Editing a minibinder against a DUF2087 domain-containing protein

The target is a DUF2087 domain-containing protein from Bifidobacterium, and the sequence shown may be only one of its domains.

Target sequence: MREHIDTTLRECRMLLTMLRTPKLRQMLVRVLAAQDDQDTRNNTANAANAAASTIIPTTITVEEPLRQLSWLHDDGTLSNEDLTAAADDIKLLLGDTAILEMPRITQLPSDNASRIRILTTIIERVFTNLGPRPQLSEPELNARLAMLVDEVAVIRRYAVDYGILKRSPDGSVYWYSATAKNTF

Starting binder, a 72-residue minibinder: DIYRELRKIAFEAEEEFKDDPEKMKKFYEKFGRFVDKVQNYLESEESDSLEDFFEEELEDFYDFFEELIEEE

A model of the two together, with the target as the first chain:
Amino acid sequence: MREHIDTTLRECRMLLTMLRTPKLRQMLVRVLAAQDDQDTRNNTANAANAAASTIIPTTITVEEPLRQLSWLHDDGTLSNEDLTAAADDIKLLLGDTAILEMPRITQLPSDNASRIRILTTIIERVFTNLGPRPQLSEPELNARLAMLVDEVAVIRRYAVDYGILKRSPDGSVYWYSATAKNTF
Amino acid sequence: DIYRELRKIAFEAEEEFKDDPEKMKKFYEKFGRFVDKVQNYLESEESDSLEDFFEEELEDFYDFFEELIEEE
């Protein structure tokens, strides 16, 4: 399941890059246009004409950058089944169960602004459903973080260091600070 | 993937107890200890029976979870 979702997301990113890169876009358009021309020829032949004439398939060689799209075959045909499966993956990721399918965060970005943004998002999500409770014990905080990140202790330490997450001196309770301080 | 199973449990609890902060707190107090046991077991070298350990702890946890759902 996770590998299928990862493939769909990677290929969506590739497709967007191809569409915004003029030479790659032109390559894709040529392949798709040739496919449409072939489909039109095949679909407009009546039964008598089809029986009397040889249907000559157009041979198309898909070049290396485009071969990375799993739903585009080497002969230029599209796999409707694979496209439908990818669309279904996206629908799942847009729905309420997305958290079950998304990978856990394994690394933080290297720049401070992105780190603060991601850490804030993680900690806000952890504290979203607490109702009137302002504080979590370390075991509860760890359990909630483990659902979102690989290295729980590292993320917790970073969040405290950045001031996003507060901790009592004895470590018995943690609470969310709405103000992230960029202290240096 | 053990974390996918744990996420599924947490997702069910979030839907079940979203309007009941006290049950949510009780859930996570017990769930936190359960997750901690699983993580400690994963880090140990004694795990030719990780699957047996997880199934036993999971059964006990689901018994708790079902009782919490039915609690008034």

The structures and outcomes below are all computed, not measured: each edit is judged by how favorable the modelled interface looks beside that of the design it came from.

The first step makes three edits to the binder: arginine 7 to tyrosine on its first helix, and methionine 24 to aspartate and valine 35 to phenylalanine on its second. Predicted binding is strongly reduced, so the template stays as it was. In the template, Arg7 is a busy residue. Its side chain hydrogen-bonds to the backbone of the target's Ile99, Met102 and Met147 and rests against Leu100, Arg104 and Met147, although its charge sits close to the like charge of Arg104. Met24 and Val35 make only light contact. The variant has no reliable modelled pose, so its new contacts can't be read. Tyrosine lacks arginine's positive charge, which may be part of the loss.

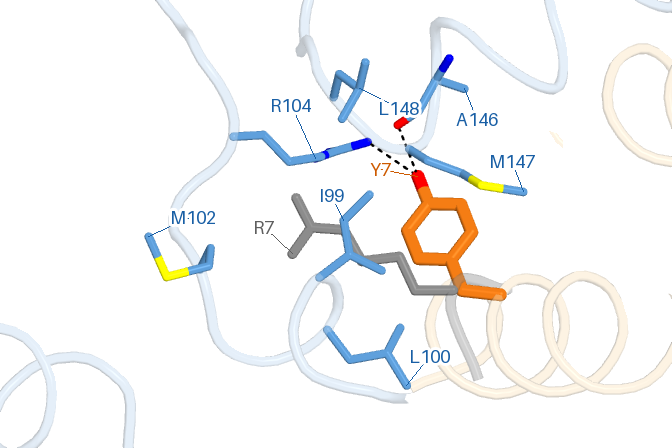
Binder arginine 7 to tyrosine, with the old side chain in gray, the new one in orange and target residues including Leu100, Met102, Arg104 and Met147 in blue. In every panel, a dashed line is a polar contact in that particular model; a bond that most other predictions lack is treated as absent in the text.

The next step edits the first helix alone: leucine 6 to histidine, arginine 7 to isoleucine and alanine 10 to proline. This variant underperforms the template in silico by a wide margin, and the template is kept. Leu6 lies against the target's Met147, Arg7 holds the backbone bonds just described, and Ala10 has no steady contact. The variant's pose is again too uncertain to show what replaces them. Isoleucine has no polar group with which to renew Arg7's hydrogen bonds, a likely handicap, but the three edits can't be separated.

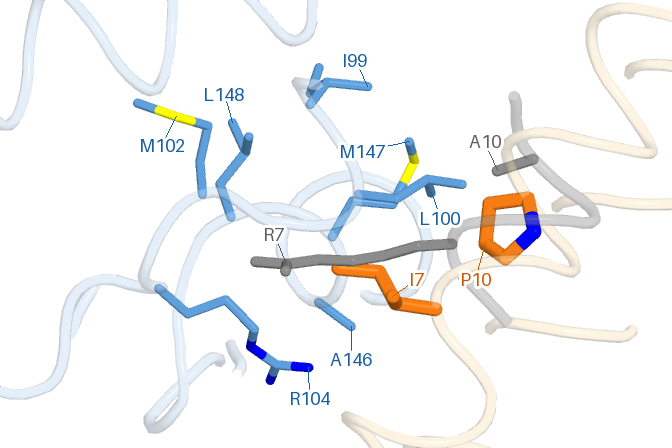
Binder arginine 7 to isoleucine and alanine 10 to proline, near target residues Ile99, Leu100, Met102, Arg104 and Met147.

The third step changes tyrosine 3 to glutamine on the first helix, and proline 21 to leucine and lysine 25 to glycine on the second. The predicted effect is strongly negative, and the template doesn't change. Tyr3 rests against the target's Arg104, while Pro21 and Lys25 only graze Arg133. No dependable pose is available for the variant. Glycine removes Lys25's side chain entirely, but contacts this light don't account for so large a loss.

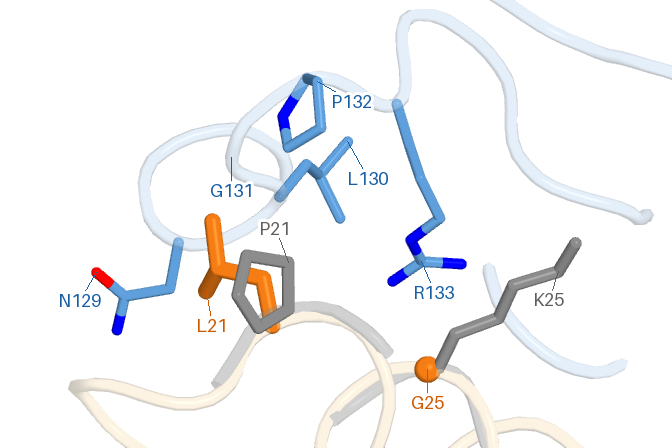
Binder proline 21 to leucine and lysine 25 to glycine, laid onto the earlier design's pose, near target residues Asn129, Leu130 and Arg133.

The fourth step edits tyrosine 3 to methionine on the first helix, and tyrosine 28 to phenylalanine and tyrosine 41 to isoleucine on the second. It is predicted to destabilize the complex, plainly though not drastically, and the template remains. Tyr3 sits against the target's Arg104, Tyr28 against Glu140 and Arg144, and Tyr41 has no steady target contact. The model doesn't settle on a trustworthy pose, so the contacts can't say which edit is to blame.

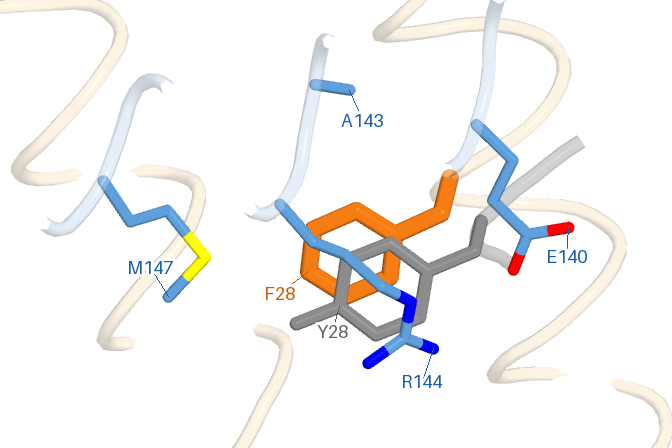
Binder tyrosine 28 to phenylalanine, near target residues Glu140, Ala143, Arg144 and Met147.

The fifth step repeats tyrosine 3 to methionine and tyrosine 28 to phenylalanine, and adds glutamate 14 to lysine on the first helix. There is a large predicted loss, and the template is retained. Glu14 forms a salt bridge with the target's Arg144. Lysine reverses that charge, so attraction probably gives way to repulsion. The pose is unreliable, but the comparison is useful: with the other two edits shared, lysine 14 appears to cost more here than isoleucine 41 did.

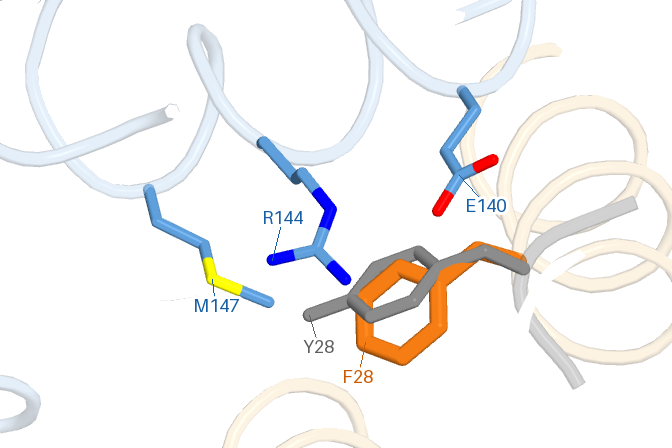
Binder tyrosine 28 to phenylalanine, near target residues Glu140, Arg144 and Met147.

In the sixth step, arginine 7 goes to aspartate on the first helix, and lysine 25 to glutamate and tyrosine 28 to histidine on the second. Predicted binding is greatly reduced, and the template carries on unchanged. The edits affect Arg7's bonds to the target's backbone, Lys25's light contact with Arg133 and Tyr28's contact with Glu140 and Arg144. The new contacts are not reliably modelled. Aspartate is shorter than arginine and opposite in charge, so it probably can't take over Arg7's role.

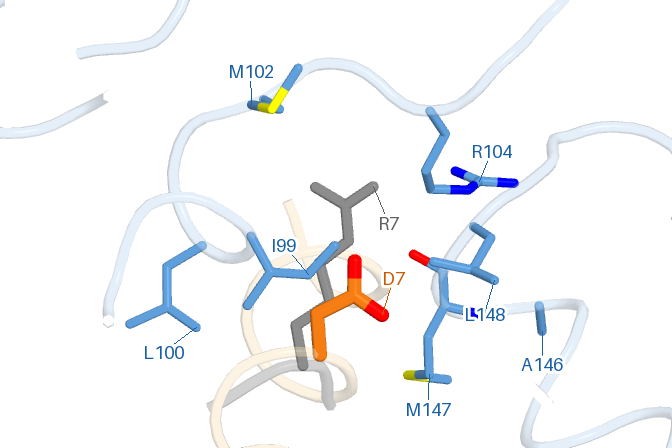
Binder arginine 7 to aspartate, laid onto the earlier design's pose, near target residues Ile99, Leu100, Met102, Arg104 and Met147.

The seventh step changes arginine 7 to lysine on the first helix, and tyrosine 28 to phenylalanine and phenylalanine 31 to methionine on the second. The variant outperforms the template in silico, and all three edits are carried forward. Lys7 still hydrogen-bonds to the backbone of the target's Ile99 and Met102 and rests against Leu100 and Met147, but it no longer crowds Arg104. Phe28 keeps Tyr28's contacts with Glu140 and Arg144, so the hydroxyl seems dispensable there. Residue 31 moves from Met147 to Ala143. Elsewhere, Glu29 gains a hydrogen bond to Ser137 and contact with Pro139, Val35 reaches Ala146, and Leu6 loses Met147. The gain belongs to the set, not to any one edit.

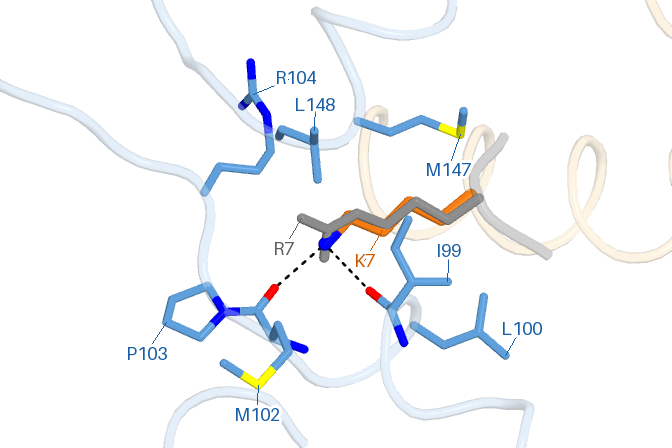
Binder arginine 7 to lysine, near target residues Ile99, Leu100, Met102, Arg104 and Met147.

The eighth step edits arginine 4 to histidine on the first helix, and phenylalanine 28 to arginine and arginine 33 to isoleucine on the second. The predicted effect is strongly negative, so the template is untouched. Arg4 has a salt bridge with the target's Glu101, Phe28 lies on Glu140 and Arg144, and Arg33 brushes Pro139. The variant's pose can't be trusted. Arginine 28 would swap an aromatic ring for a positive charge near the target's own Arg144, a plausible source of repulsion.

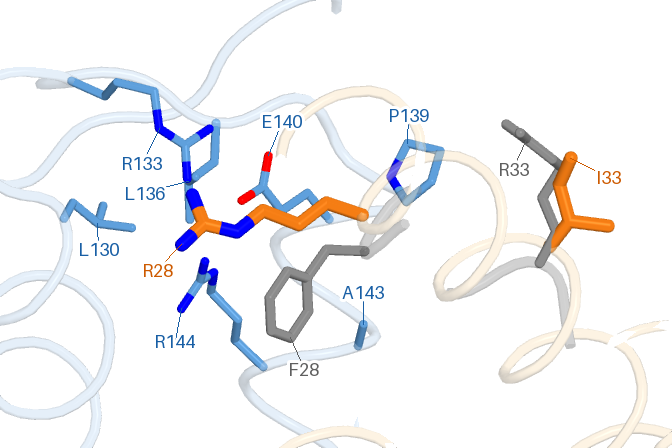
Binder phenylalanine 28 to arginine and arginine 33 to isoleucine, laid onto the earlier design's pose, near target residues Pro139, Glu140, Ala143 and Arg144.

The ninth step takes tyrosine 3 to methionine and lysine 7 back to arginine on the first helix, with aspartate 36 to arginine on the second. The variant is predicted to destabilize the complex severely, and the template holds. Here the contacts are visible. Tyr3 rests on the target's Arg104 and Ala146, whereas Met3 only skims Ala146. Arg7 gives up the backbone bonds at Ile99 and Met102 for one at Ala146 and a salt bridge with Asp150, and again sits close to Arg104. Arg36, replacing an aspartate that lightly touched Asn142, pairs with Glu138 but lies near Arg156. New salt bridges don't guarantee a gain, perhaps because like charges come close as well.

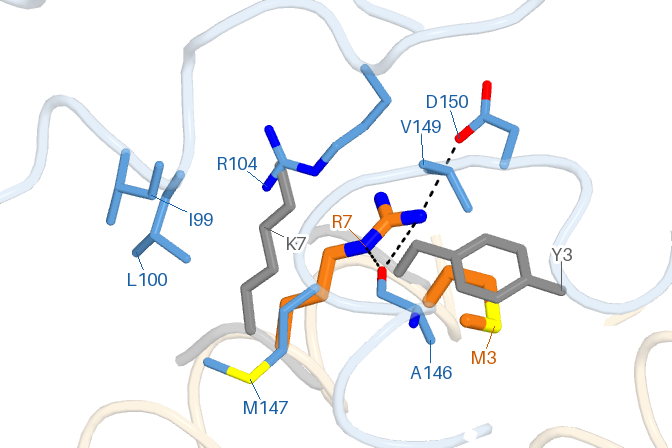
Binder lysine 7 to arginine and tyrosine 3 to methionine, near target residues Arg104, Ala146, Met147 and Asp150.

The tenth step edits arginine 4 to lysine on the first helix, and glycine 32 to lysine and aspartate 36 to threonine on the second. A large predicted loss follows, and the template stands. Arg4 pairs with the target's Glu101, Gly32 lightly touches Pro139 and Ala143, and Asp36 lightly touches Asn142. No firm pose emerges for the variant. Lysine is far larger than glycine, so crowding at position 32 is a reasonable suspicion, though not an isolated cause.

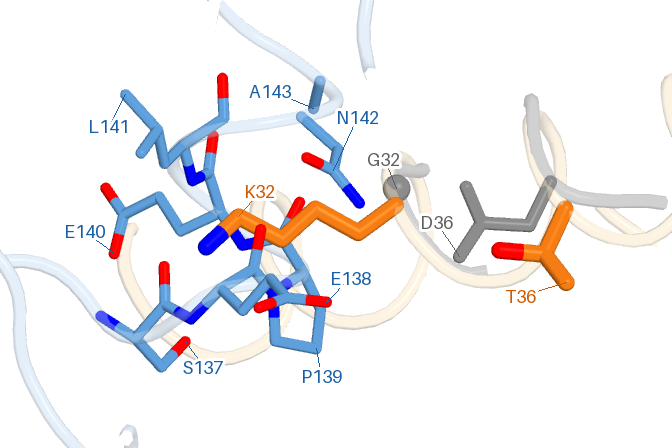
Binder glycine 32 to lysine and aspartate 36 to threonine, laid onto the earlier design's pose, near target residues Pro139, Asn142 and Ala143.

The eleventh step changes tyrosine 3 to leucine and arginine 4 to lysine on the first helix, and glutamine 39 to methionine on the second. Predicted binding falls sharply, and the template is kept. Tyr3 contacts the target's Arg104 and Ala146, Arg4 pairs with Glu101, and the Gln39 side chain hydrogen-bonds to the backbone of Asp150. The modelled pose is too unsure to compare. Methionine is nonpolar and can't be expected to replace glutamine's hydrogen bond, which may contribute.

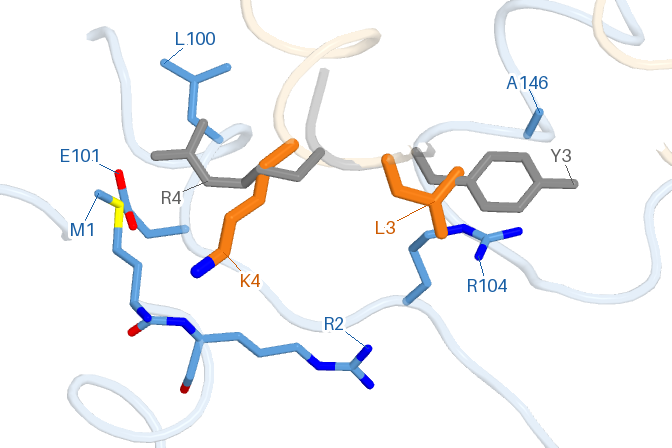
Binder tyrosine 3 to leucine and arginine 4 to lysine, laid onto the earlier design's pose, near target residues Leu100, Glu101, Arg104 and Ala146.

The twelfth step edits arginine 4 to glutamine and lysine 7 to arginine on the first helix, and phenylalanine 28 to leucine on the second. It underperforms the template in silico by a large margin, and nothing is carried forward. At stake are Arg4's salt bridge with the target's Glu101, Lys7's backbone bonds at Ile99 and Met102, and Phe28's contacts with Glu140 and Arg144. What replaces them is not reliably modelled. Glutamine is uncharged, so it can't renew the salt bridge, one likely part of the loss.

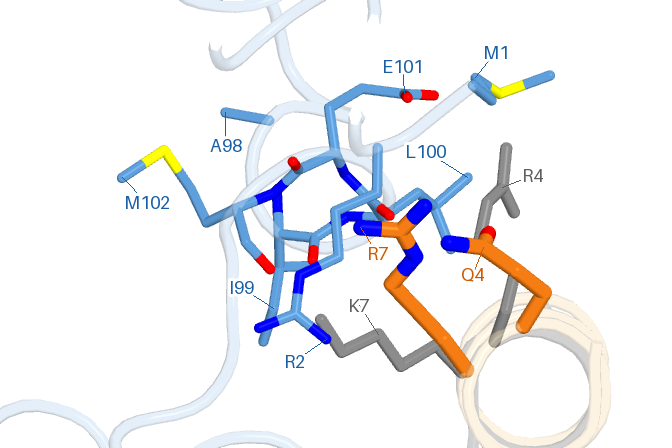
Binder lysine 7 to arginine and arginine 4 to glutamine, laid onto the earlier design's pose, near target residues Ile99, Leu100, Glu101 and Met102.

The thirteenth step makes tyrosine 3 phenylalanine on the first helix, and phenylalanine 28 methionine and aspartate 36 arginine on the second. The complex is predicted to be much less stable, and the template persists. Tyr3 lies on the target's Arg104 and Ala146, Phe28 on Glu140 and Arg144, and Asp36 barely meets Asn142. The variant offers no dependable pose. Methionine, like the leucine tried before it, lacks phenylalanine's aromatic ring, which may matter beside Arg144.

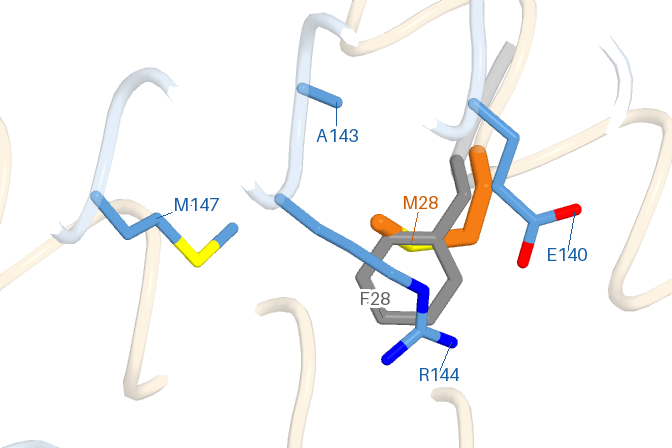
Binder phenylalanine 28 to methionine, near target residues Glu140, Ala143, Arg144 and Met147.

The fourteenth step is all about positive charge: lysine 7 to arginine and glutamate 14 to lysine on the first helix, and lysine 25 to arginine on the second. Predicted binding is essentially unchanged, and the template stays. The binder shifts on the target. Arg7 loses its backbone bonds and lies against Leu100 and Arg104, close to the latter's like charge, and Lys14 loses the salt bridge with Arg144. In return, Arg25 hydrogen-bonds to the backbone of Arg133 and Gln135 and pairs with Glu140, though it sits near Arg133's charge. Glu22 also pairs with Arg133, Phe28 reaches Ala143 and Arg33 reaches Pro139, while Tyr3, Glu29 and Val35 lose contacts with Arg104, Pro139 and Ala146. Gains and losses seem to offset each other.

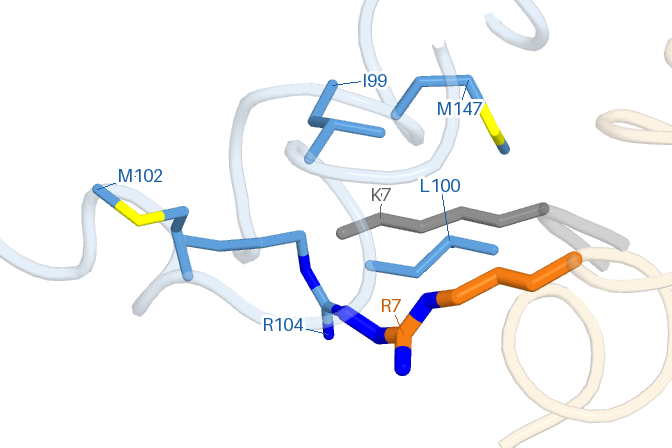
Binder lysine 7 to arginine, near target residues Ile99, Leu100, Met102, Arg104 and Met147.

The fifteenth step edits alanine 10 to leucine and phenylalanine 11 to valine on the first helix, and methionine 31 to tyrosine on the second. There is no real predicted change, so the template is retained. Ala10 rests on the target's Met147, while Leu10 only grazes it along with Ile99 and Arg144. Residue 11 moves from Thr97 to Leu100, and Tyr31 stays on Ala143 as Met31 did. Leu6 regains Met147, Phe28 adds Ala143 and Val35 trades Ala146 for Met147, but Glu29 loses its hydrogen bond to Ser137 and its contact with Pro139. The larger leucine brings no clear benefit.

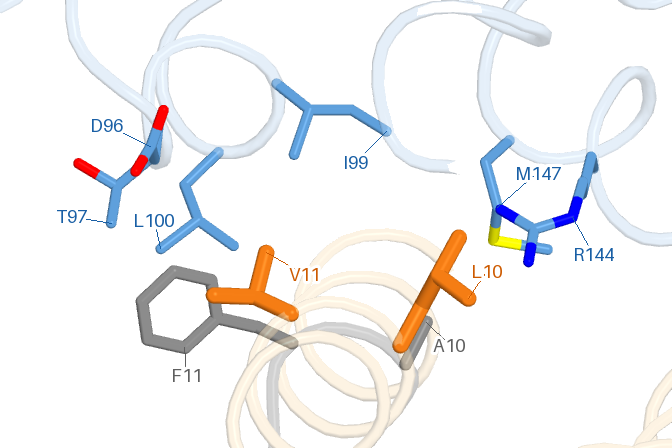
Binder phenylalanine 11 to valine and alanine 10 to leucine, near target residues Thr97, Ile99, Leu100 and Met147.

The sixteenth step changes arginine 4 to aspartate and alanine 10 to glycine on the first helix, and methionine 24 to glutamine on the second. The predicted effect is positive, and all three edits join the template. Arg4 paired with the target's Glu101; Asp4 pairs with Arg104 instead. Gly10 has only slight contact with Met147, and Gln24 hydrogen-bonds to Arg144, which Met24 merely brushed. Asp1 also pairs with Arg104, Glu14 with Arg125, and Phe11 settles on Leu100. Acidic side chains facing the target's arginines plausibly help, though the edits were not tested apart.

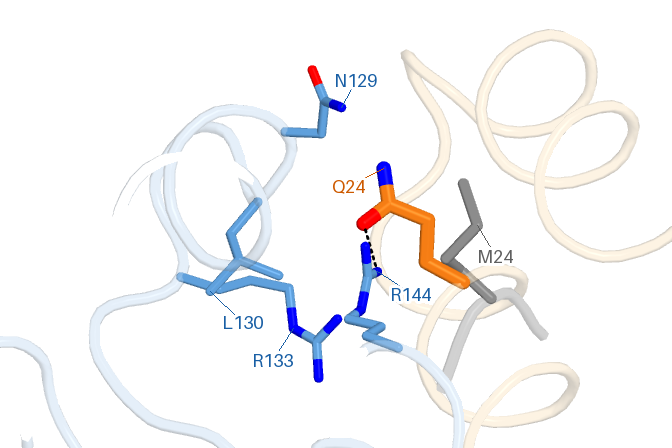
Binder methionine 24 to glutamine, near target residues Asn129, Leu130, Arg133 and Arg144.

The seventeenth step edits tyrosine 3 to leucine on the first helix, aspartate 36 to asparagine on the second and leucine 50 to serine in a loop. It brings a predicted gain, and the three edits are carried forward. The contacts don't explain why. Leu3 touches the target's Arg104 only lightly where Tyr3 rested on it, Asn36 loses Asp36's hydrogen bond to Asn142, residue 50 has no steady target contact before or after, and Asp1 loses its salt bridge with Arg104.

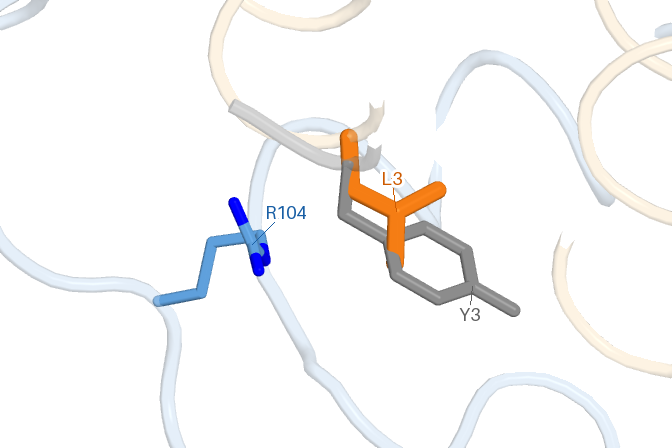
Binder tyrosine 3 to leucine, near target residue Arg104.

This last variant is the best design overall, and its predicted binding is far better than that of the start.

Final binder: DILDELKKIGFEAEEEFKDDPEKQKKFFEKMGRFVNKVQNYLESEESDSSEDFFEEELEDFYDFFEELIEEE

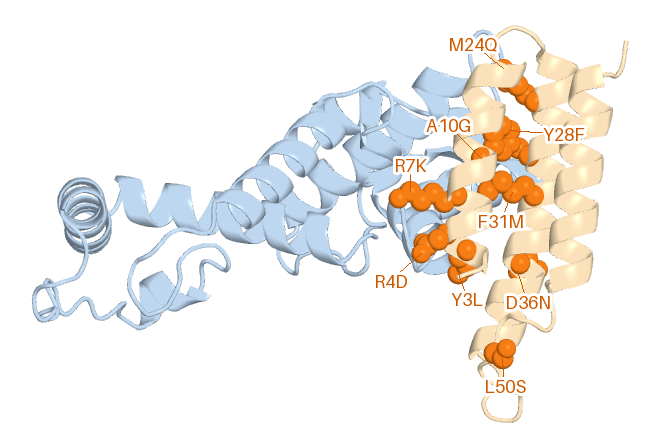
The whole final complex, with the target in pale blue, the binder in pale orange and the side chains that differ from the start as orange spheres.

What the predictions favor is a binder that answers this target's arginines with acids and aromatic contact, and its exposed backbone with hydrogen bonds. On the first helix of the final model, Asp4 pairs with the target's Arg104, and Glu14 pairs with Arg125 and Arg144. Position 7 favors a long, positively charged side chain: Lys7 bonds to the backbone of Met102, and tyrosine, isoleucine and aspartate all appeared in much weaker variants. Arginine there gave mixed results, so lysine's advantage is unproven. Phe11 fills a nonpolar patch of Ile99, Leu100 and Met147, though valine was tolerated in company.

On the second helix, position 28 favors phenylalanine, against Glu140, Ala143 and Arg144; histidine, arginine, leucine and methionine all came with large losses. Gln24 suits Arg133 and Arg144, Glu29 bonds to Ser137, Gln39 bonds to the backbone of Asp150, and Met31 and Val35 supply small nonpolar contacts with Ala143 and Ala146.

The things to avoid are less certain, since edits always came in threes. Proline at 10, lysine at 32 and arginine at 36 appeared only in variants with large losses. Lysine at 14 is doubtful, costly in one setting and neutral in another. Position 3 depends on its surroundings, as leucine accompanied both a large loss and a gain. A sound next test would make these edits one at a time.